# Fitting a helical minibinder to a DUF2147 protein

This site posed a problem of mixed chemistry: a binder had to cover exposed hydrophobic side chains while also satisfying arginines and the backbone of glycine-containing loops. The target was a DUF2147 domain-containing protein from Hyphomicrobiales, and the binder had 66 residues.

Target: MAGSFRRVAALAAFVLAATPAFADNYPISGRWGVSTSSAPGPVDCAQLRVITFNGNQRTDTGSGVPTYRNRTVRPNGTTEFSVVDVFTTGQISNAHTSYTLKLIDADRVDMNQQRGGLVKLRKCK

Starting binder: PPDIEELPDLDKDDWDIIYRLARYIGGDGYRYILYAYLSGSSENSRYEIIDIFESALEELEEEEEQ

Co-folded model of the target and the binder:
């Protein structure tokens, strides 16, 4: 069994219907602005790139990808989590990216992306 | 929404990932869809998207070998 029907099956692999068997909620929720502000507490996100975590899905105003969904969320201690997200829209369905979330406090999270580096998140007011 | 602008220079390897993936999923026309995801993204998000494209390509190549 080989040849062209496998490429057609590969096209079908970009269907959005793929669901993770091990997905958990993200360890944070709500709207988080990308900011290096030193001010204490939540920040005003009106002018910021915003990443929104809702259950096992996130959106990102700085991304052309409409929605990410986690495949796995694995704790590493009490304040750090290793996360694998999958791409959940369009023609691409089983692709993934990895990063860590380090919960500094209720209003600050460091998101460290393997290729993209450190993204500092602050809770939106 | 992000501003529409020419994507900053991607290196040759990243463009190759887009080209190869497009051919697997339905041919050359899909390059425009893949490029659109990158062109609408901040720098960090572009790197995430490249990781996503690389992993998709690896999976499709493994399936073809089966």
């Amino acid at each position: 069994m080989a040849g062209s029907f496998r490429r057609v099956a590969a096209l079908a692999a970009f269907v959005l219907a793929a669901t993770p068997a091990f997905a958990d909620n993200y360890p944070i929720s709500g709207r988080w602005g990308v900011s290096t502000s030193s001010a204490p507490g939540p920040v005003d996100c009106a002018q910021l790139r915003v990443i929104t975590f809702n259950g096992n899905q996130r959106t990102d105003t700085g991304s052309g990808v409409p929605t990410y969904r986690n495949r796995t969320v694995r704790p590493n201690g009490t304040t750090e989590f290793s996360v694998v997200d999958v791409f959940t829209t369009g023609q691409i369905s089983n692709a993934h990216t990895s990063y860590t979330l380090k919960l500094i406090d209720a209003d600050r999270v460091d998101m460290n992306q393997q290729r993209g580096g450190l993204v500092k998140l602050r809770k939106c007011k | 929404p992000p501003d529409i602008e020419e994507l900053p220079d991607l290196d040759k390897d990243d463009w190759d990932i887009i080209y190869r993936l497009a051919r697997y999923i339905g041919g050359d026309g899909y390059r425009y869809i893949l490029y659109a995801y990158l062109s609408g993204s901040s720098e960090n998000s572009r790197y995430e998207i490249i990781d996503i494209f690389e992993s998709a390509l690896e999976e499709l190549e493994e399936e073809e070998e089966q």

All structures and outcomes here came from a prediction model, and none was confirmed by experiment. Each mutant was compared with the parent, the best design up to that point, and was discarded unless it improved on it. Substituted residues belong to the binder, and their contact partners to the target.

## 1. D51→W and Q66→E

D51, in helix 3, formed a salt bridge with R115 and lay against T97, while terminal Q66 had no steady partner. The mutant was far less likely to bind, by the model, and had no reliable pose. Trading a carboxylate for a bulky indole was the likelier cause, though neither substitution was tested alone.

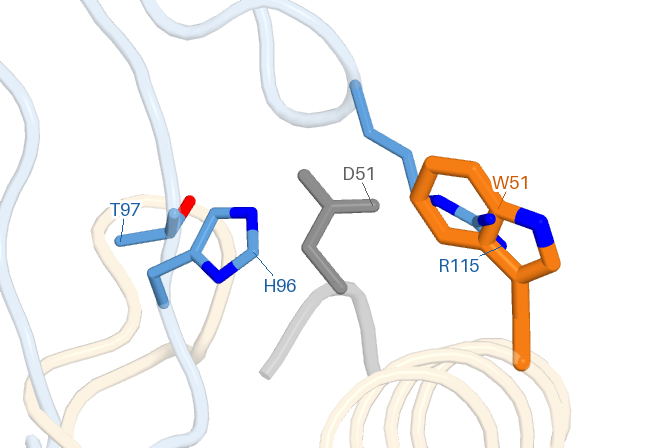
D51→W on the parent's pose near target H96, T97 and R115, with the old side chain gray, the new one orange and target residues blue. Dashes in these pictures mark polar contacts in a single prediction; the text counts only contacts that most of the models share.

## 2. I49→T

I49, in helix 3, rested on V65. Predicted binding was reduced, and the model could not place the binder with confidence. Smaller, more polar threonine may have weakened a hydrophobic contact that this parent relied on.

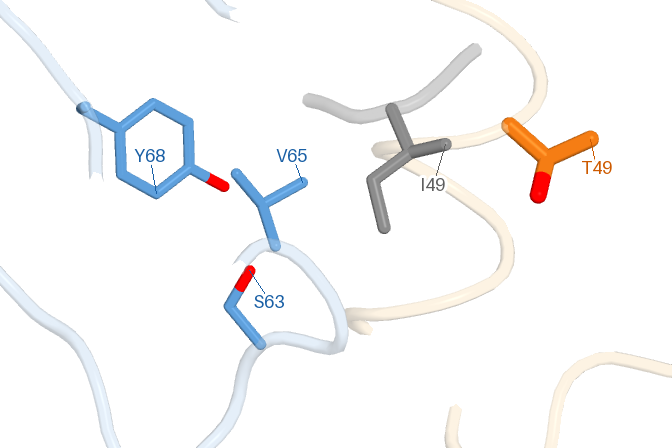
I49→T beside target S63, V65 and Y68.

## 3. I52→G

I52, in helix 3, pressed against Y68, F87, A95, H96 and T97. The modelled interface improved, and this mutant became the parent. Glycine only grazed F87, A95 and H96, but binder L21 and I25 now reached target I92, and binder Y32 met Q91. Although glycine usually destabilizes helices, removing the side chain may have let the bundle settle better.

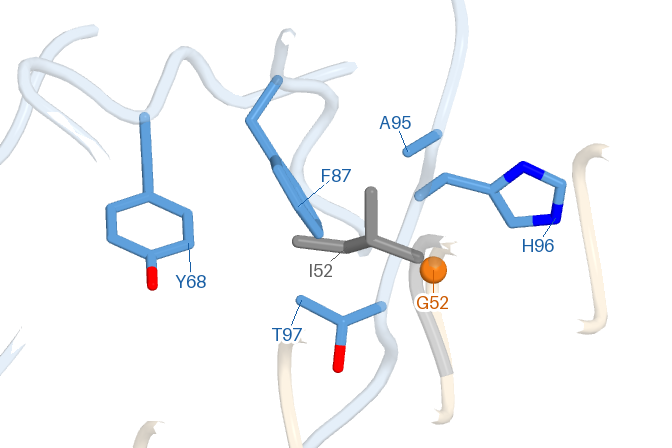
I52→G facing target Y68, F87, A95, H96 and T97.

## 4. S45→Y and I50→V

In helix 3, S45 hydrogen-bonded to the G62 backbone and touched S63, while I50 brushed R115. The result was a predicted loss. Tyrosine lay on S63 and G64 without that bond, valine contacted R115, and binder S42 lost its bond to R49. The ring may have been too large beside the loop.

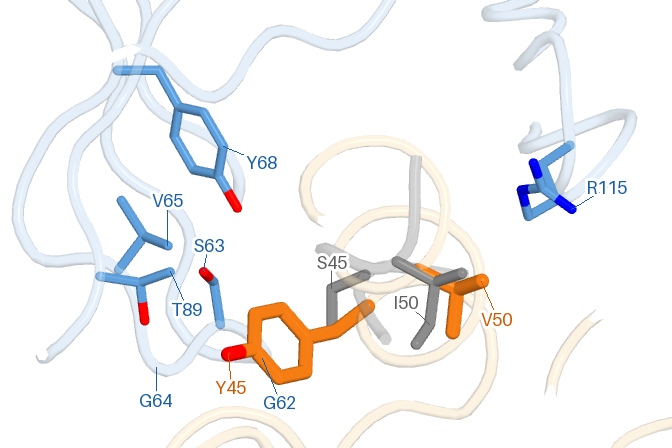
S45→Y and I50→V with target G62, S63, G64 and R115.

## 5. A36→I, N44→A, S45→A and E48→Q

A36, in helix 2, touched T89. In helix 3, N44 bonded to the G116 backbone and touched V119, S45 bonded to the G62 backbone, and E48 paired with R58 but sat near acidic D60. This mutant was expected to be a much stronger binder and became the parent.

Q48 hydrogen-bonded to R58, the A44 backbone bonded to Q113, and I36 and A45 made only light contacts. Binder Y32 gained bonds to T89 and the G90 backbone. Relieving repulsion from D60 plausibly helped, as might alanine's preference for helices, but no substitution could be credited individually.

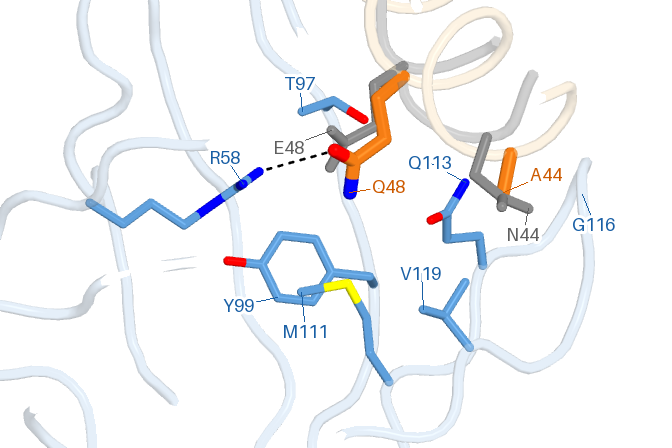
E48→Q and N44→A among target R58, T97, Q113, G116 and V119.

## 6. A22→H and Y47→E

A22, in helix 1, had no regular target contact, whereas Y47, in helix 3, covered R115 and G116. The modelled interface deteriorated sharply, leaving no dependable pose. Loss of the aromatic cover or crowding by histidine could have contributed.

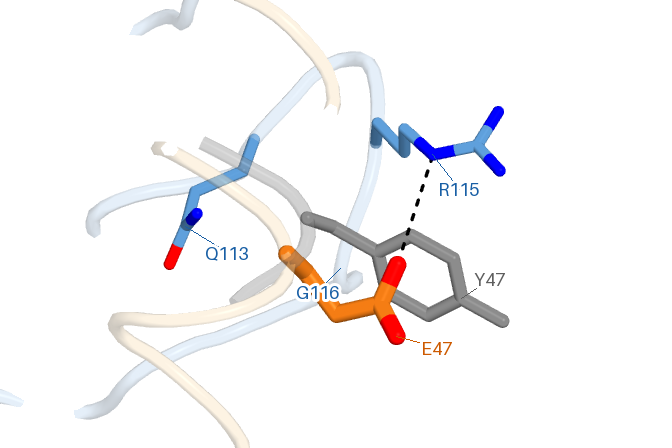
Y47→E near target Q113, R115 and G116.

## 7. I36→M, S39→G, A44→G and S55→D

I36 grazed V65 and T89, and S39, in helix 2, bonded to the G64 backbone. A44 bonded to Q113 through its backbone, and S55, in helix 3, bonded to H96. A large predicted loss followed, with placement uncertain. The glycines may have loosened the helices, and the serine bonds were also at risk.

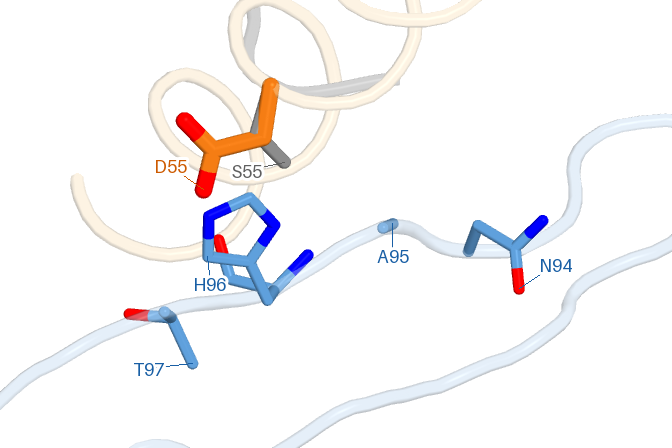
S55→D on the parent's pose near target N94, A95, H96 and T97.

## 8. A45→G and Y47→L

A45 lightly touched R49 and G62, and Y47 lay over R115 and G116. The model rated the mutant less likely to bind. Both replacements kept similar partners, but the bonds from binder Y32 to T89 and binder S39 to G64 disappeared. A more flexible helix or a smaller cover for R115 may have shifted the fit.

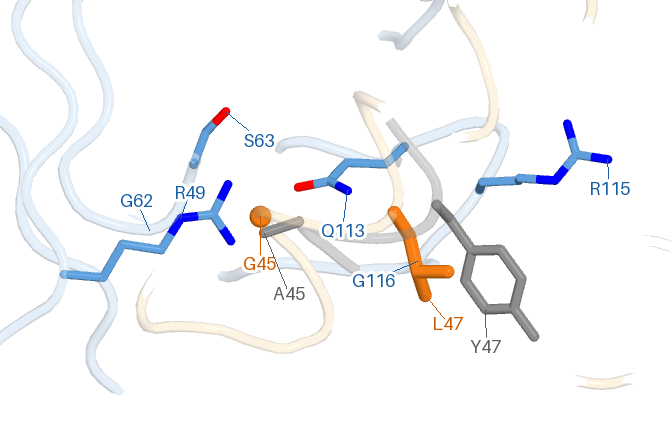
A45→G and Y47→L with target R49, G62, R115 and G116.

## 9. L21→S, Y32→D, Y47→M and I50→V

L21, in helix 1, contacted I92, and Y32, in helix 2, bonded to the T89–G90 loop. Y47 and, faintly, I50 touched R115. Predicted binding fell steeply, and no credible pose emerged. Stripping large side chains from both flanks probably removed too much packing.

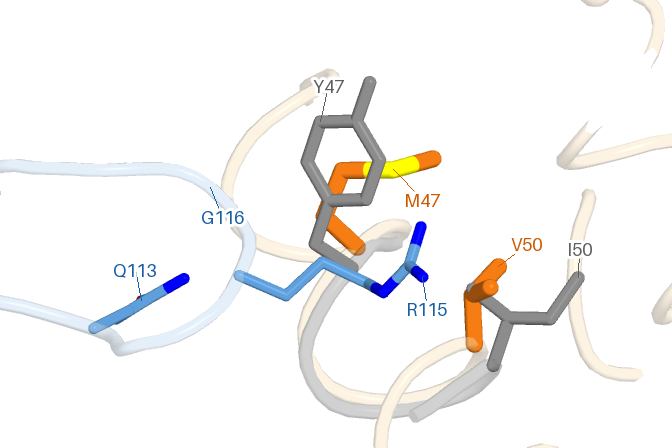
Y47→M and I50→V near target Q113, R115 and G116.

## 10. R31→A

R31, in helix 2, made no steady contact with the target. The mutant was expected to be a far weaker binder and could not be positioned reliably. Interface contacts did not explain this; the arginine may have supported the binder's own fold.

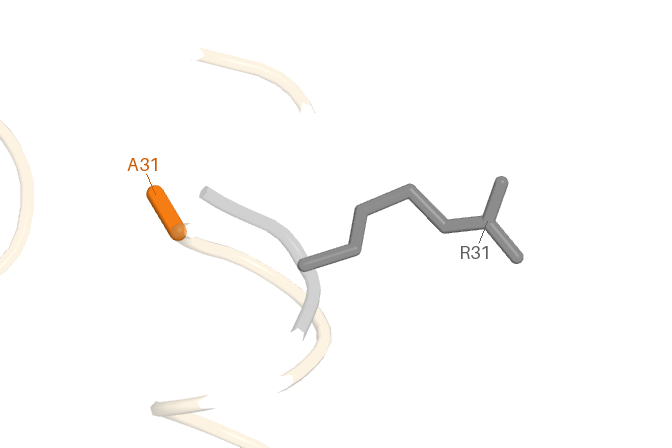
R31→A on the parent's pose, with no target residue close enough to draw.

## 11. E54→L

E54, in helix 3, had paired with R115 in the starting design but had no partner in this parent. The modelled interface worsened. Leucine found no partner either, so the cause was unclear, though an exposed hydrophobic side chain may have been unfavorable.

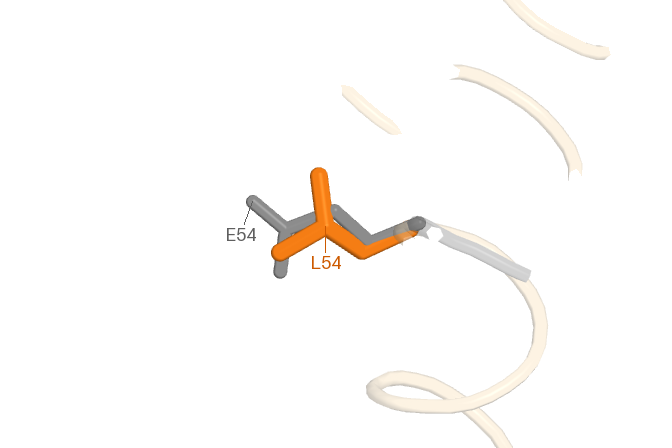
E54→L, with no target residue close enough to draw.

## 12. I33→L and I49→T

I33, in helix 2, skimmed I92, and I49 by now only brushed S63, V65, Y68 and F87. Predicted binding was essentially unchanged, so the parent stayed. Both replacements kept those faint contacts. Threonine may have cost less than in mutant 2 because position 49 was less engaged, or leucine may have compensated.

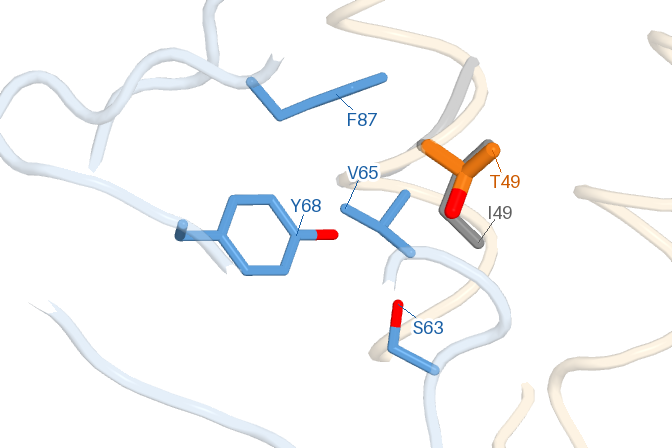
I49→T near target S63, V65, Y68 and F87.

## 13. I33→L and S42→D

I33 skimmed I92, while S42, in the loop before helix 3, hydrogen-bonded to R49. The pair gave a predicted gain and became the parent. L33 sat more firmly on I92, and D42 formed a salt bridge with R49. Charge pairing was an attractive explanation, but aspartate was never tested without leucine.

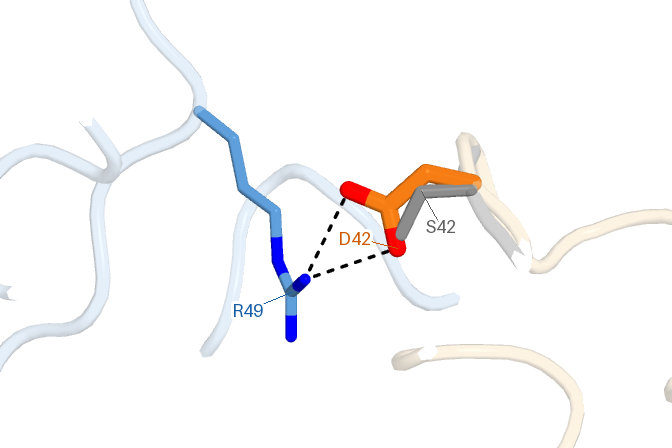
S42→D beside target R49.

## 14. Y47→E and I50→M

Y47 covered R115 and G116, with I50 at the fringe of R115. The mutant was expected to be a weaker binder. Methionine contacted R115 and E47 formed a salt bridge with it, but binder D51 lost its own bridge, and binder Q48 its bond to Q113. The new ion pair apparently came at the expense of the old.

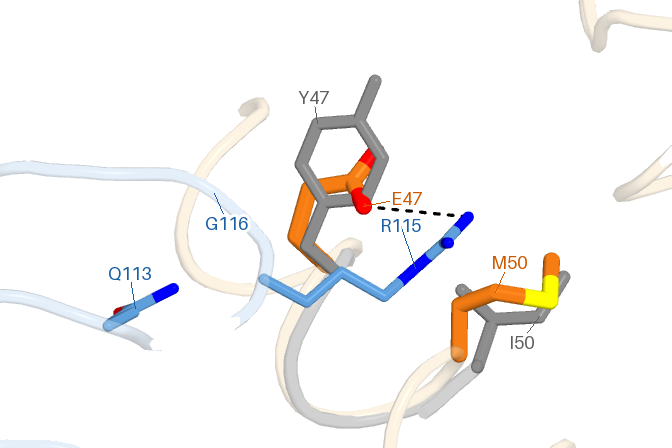
Y47→E and I50→M near target Q113, R115 and G116.

## 15. Y47→E

Here only the tyrosine over R115 and G116 was replaced. Predicted binding was reduced. E47 again paired with R115 while binder D51 and Q48 lost the same interactions, so glutamate alone sufficed for a loss. The arginine seemed better served by a ring alongside it and a carboxylate at position 51.

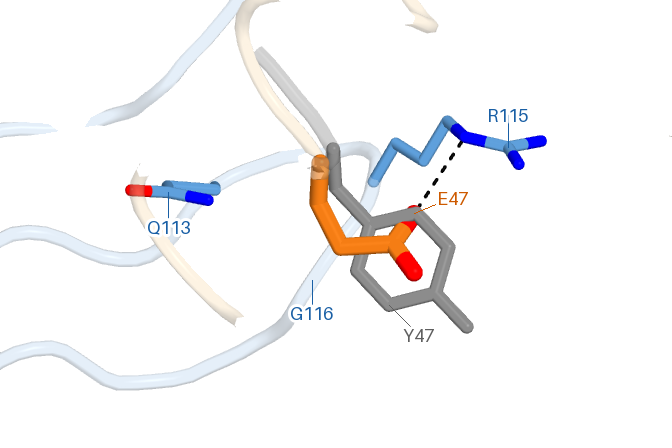
Y47→E with target Q113, R115 and G116.

## 16. S39→N, Y47→M, D51→E and A56→D

S39 bonded to the G64 backbone, Y47 and D51 held R115, and A56, in helix 3, nestled against A95. The predicted loss was large, with no trustworthy pose. Placing a charge against A95 while altering both R115 partners may have been too disruptive.

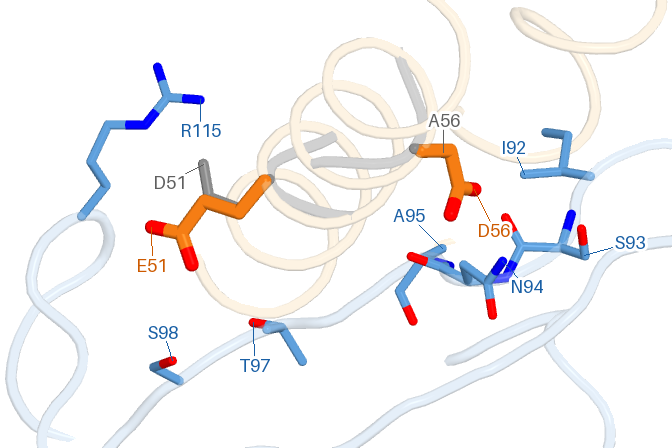
A56→D and D51→E on the parent's pose near target A95, T97 and R115.

## 17. S39→A and I49→T

S39 bonded to the G64 backbone, and I49 lightly touched the patch around V65 and F87. The modelled interface deteriorated. Alanine merely brushed G62–G64, and threonine remained marginal. Since mutant 12 had tolerated T49, the missing serine hydroxyl was the likelier culprit, although that mutant had lost the G64 bond too.

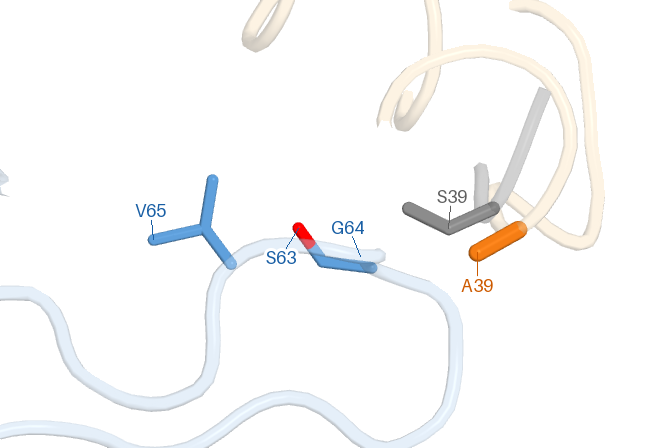
S39→A beside target S63, G64 and V65.

## 18. S39→D, S41→W, Q48→S and I50→L

S39 and loop residue S41 bonded to the G64 and G62 backbones, respectively. Q48 linked R58 and Q113, and I50 grazed R115. By the model, binding became far less likely.

Tryptophan spread over target L48, R49, T61 and G62, and leucine contacted R115. However, D39 lacked the G64 bond, S48 bonded only to T97, and binder D51 lost its salt bridge. The added packing apparently could not replace those polar interactions.

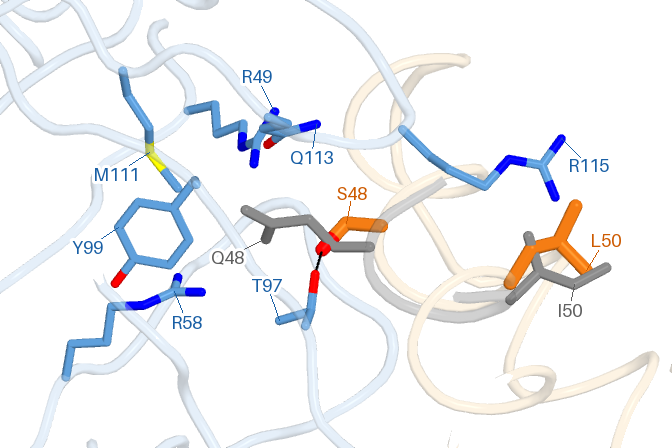
Q48→S and I50→L among target R58, T97, Q113 and R115.

## 19. D13→E

D13, in helix 1, had no steady target partner. Predicted binding stayed about level, and the parent was retained. Glutamate kept the charge and likewise made no lasting contact.

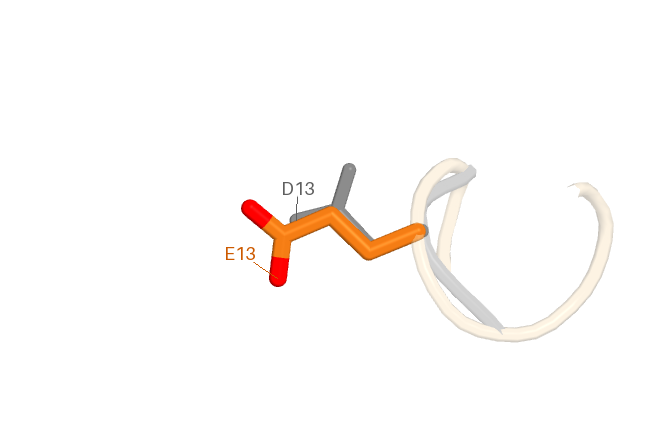
D13→E with the parent laid onto the mutant's pose and no target residue close enough to draw.

## What the predictions favored

Mutant 13 was the best design, with a confidently modelled interface and far better predicted binding than the start. It carried I33→L, A36→I, S42→D, N44→A, S45→A, E48→Q and I52→G.

Final binder: PPDIEELPDLDKDDWDIIYRLARYIGGDGYRYLLYIYLSGSDEAARYQIIDGFESALEELEEEEEQ

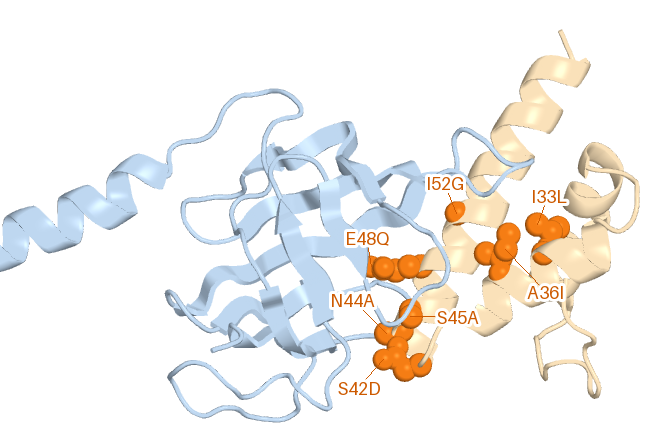
The final complex, with the target pale blue, the binder pale orange and substituted side chains as orange spheres.

The predictions favored hydrophobic binder residues L21, I25, L33 and F53 around target I92, with binder Y32 against T89. Facing the target's F87 and A95 strands, the binder did better with glycine than isoleucine at 52, and it kept a small alanine at 56.

The preferred polar arrangement put binder D42 at R49, neutral Q48 between R58 and Q113, and D14 and D51 at R115 with aromatic Y47 alongside. Binder S39, S41 and S55 bonded to the target backbone at G64, G62 and H96.

The clearest things to avoid, by the model, were glutamate at binder position 47, leucine at 54 and alanine in place of R31. Bulk at 45 or 51, charge at 56 and loss of the hydroxyl at 39 also looked unfavorable, though each was tested only alongside other substitutions.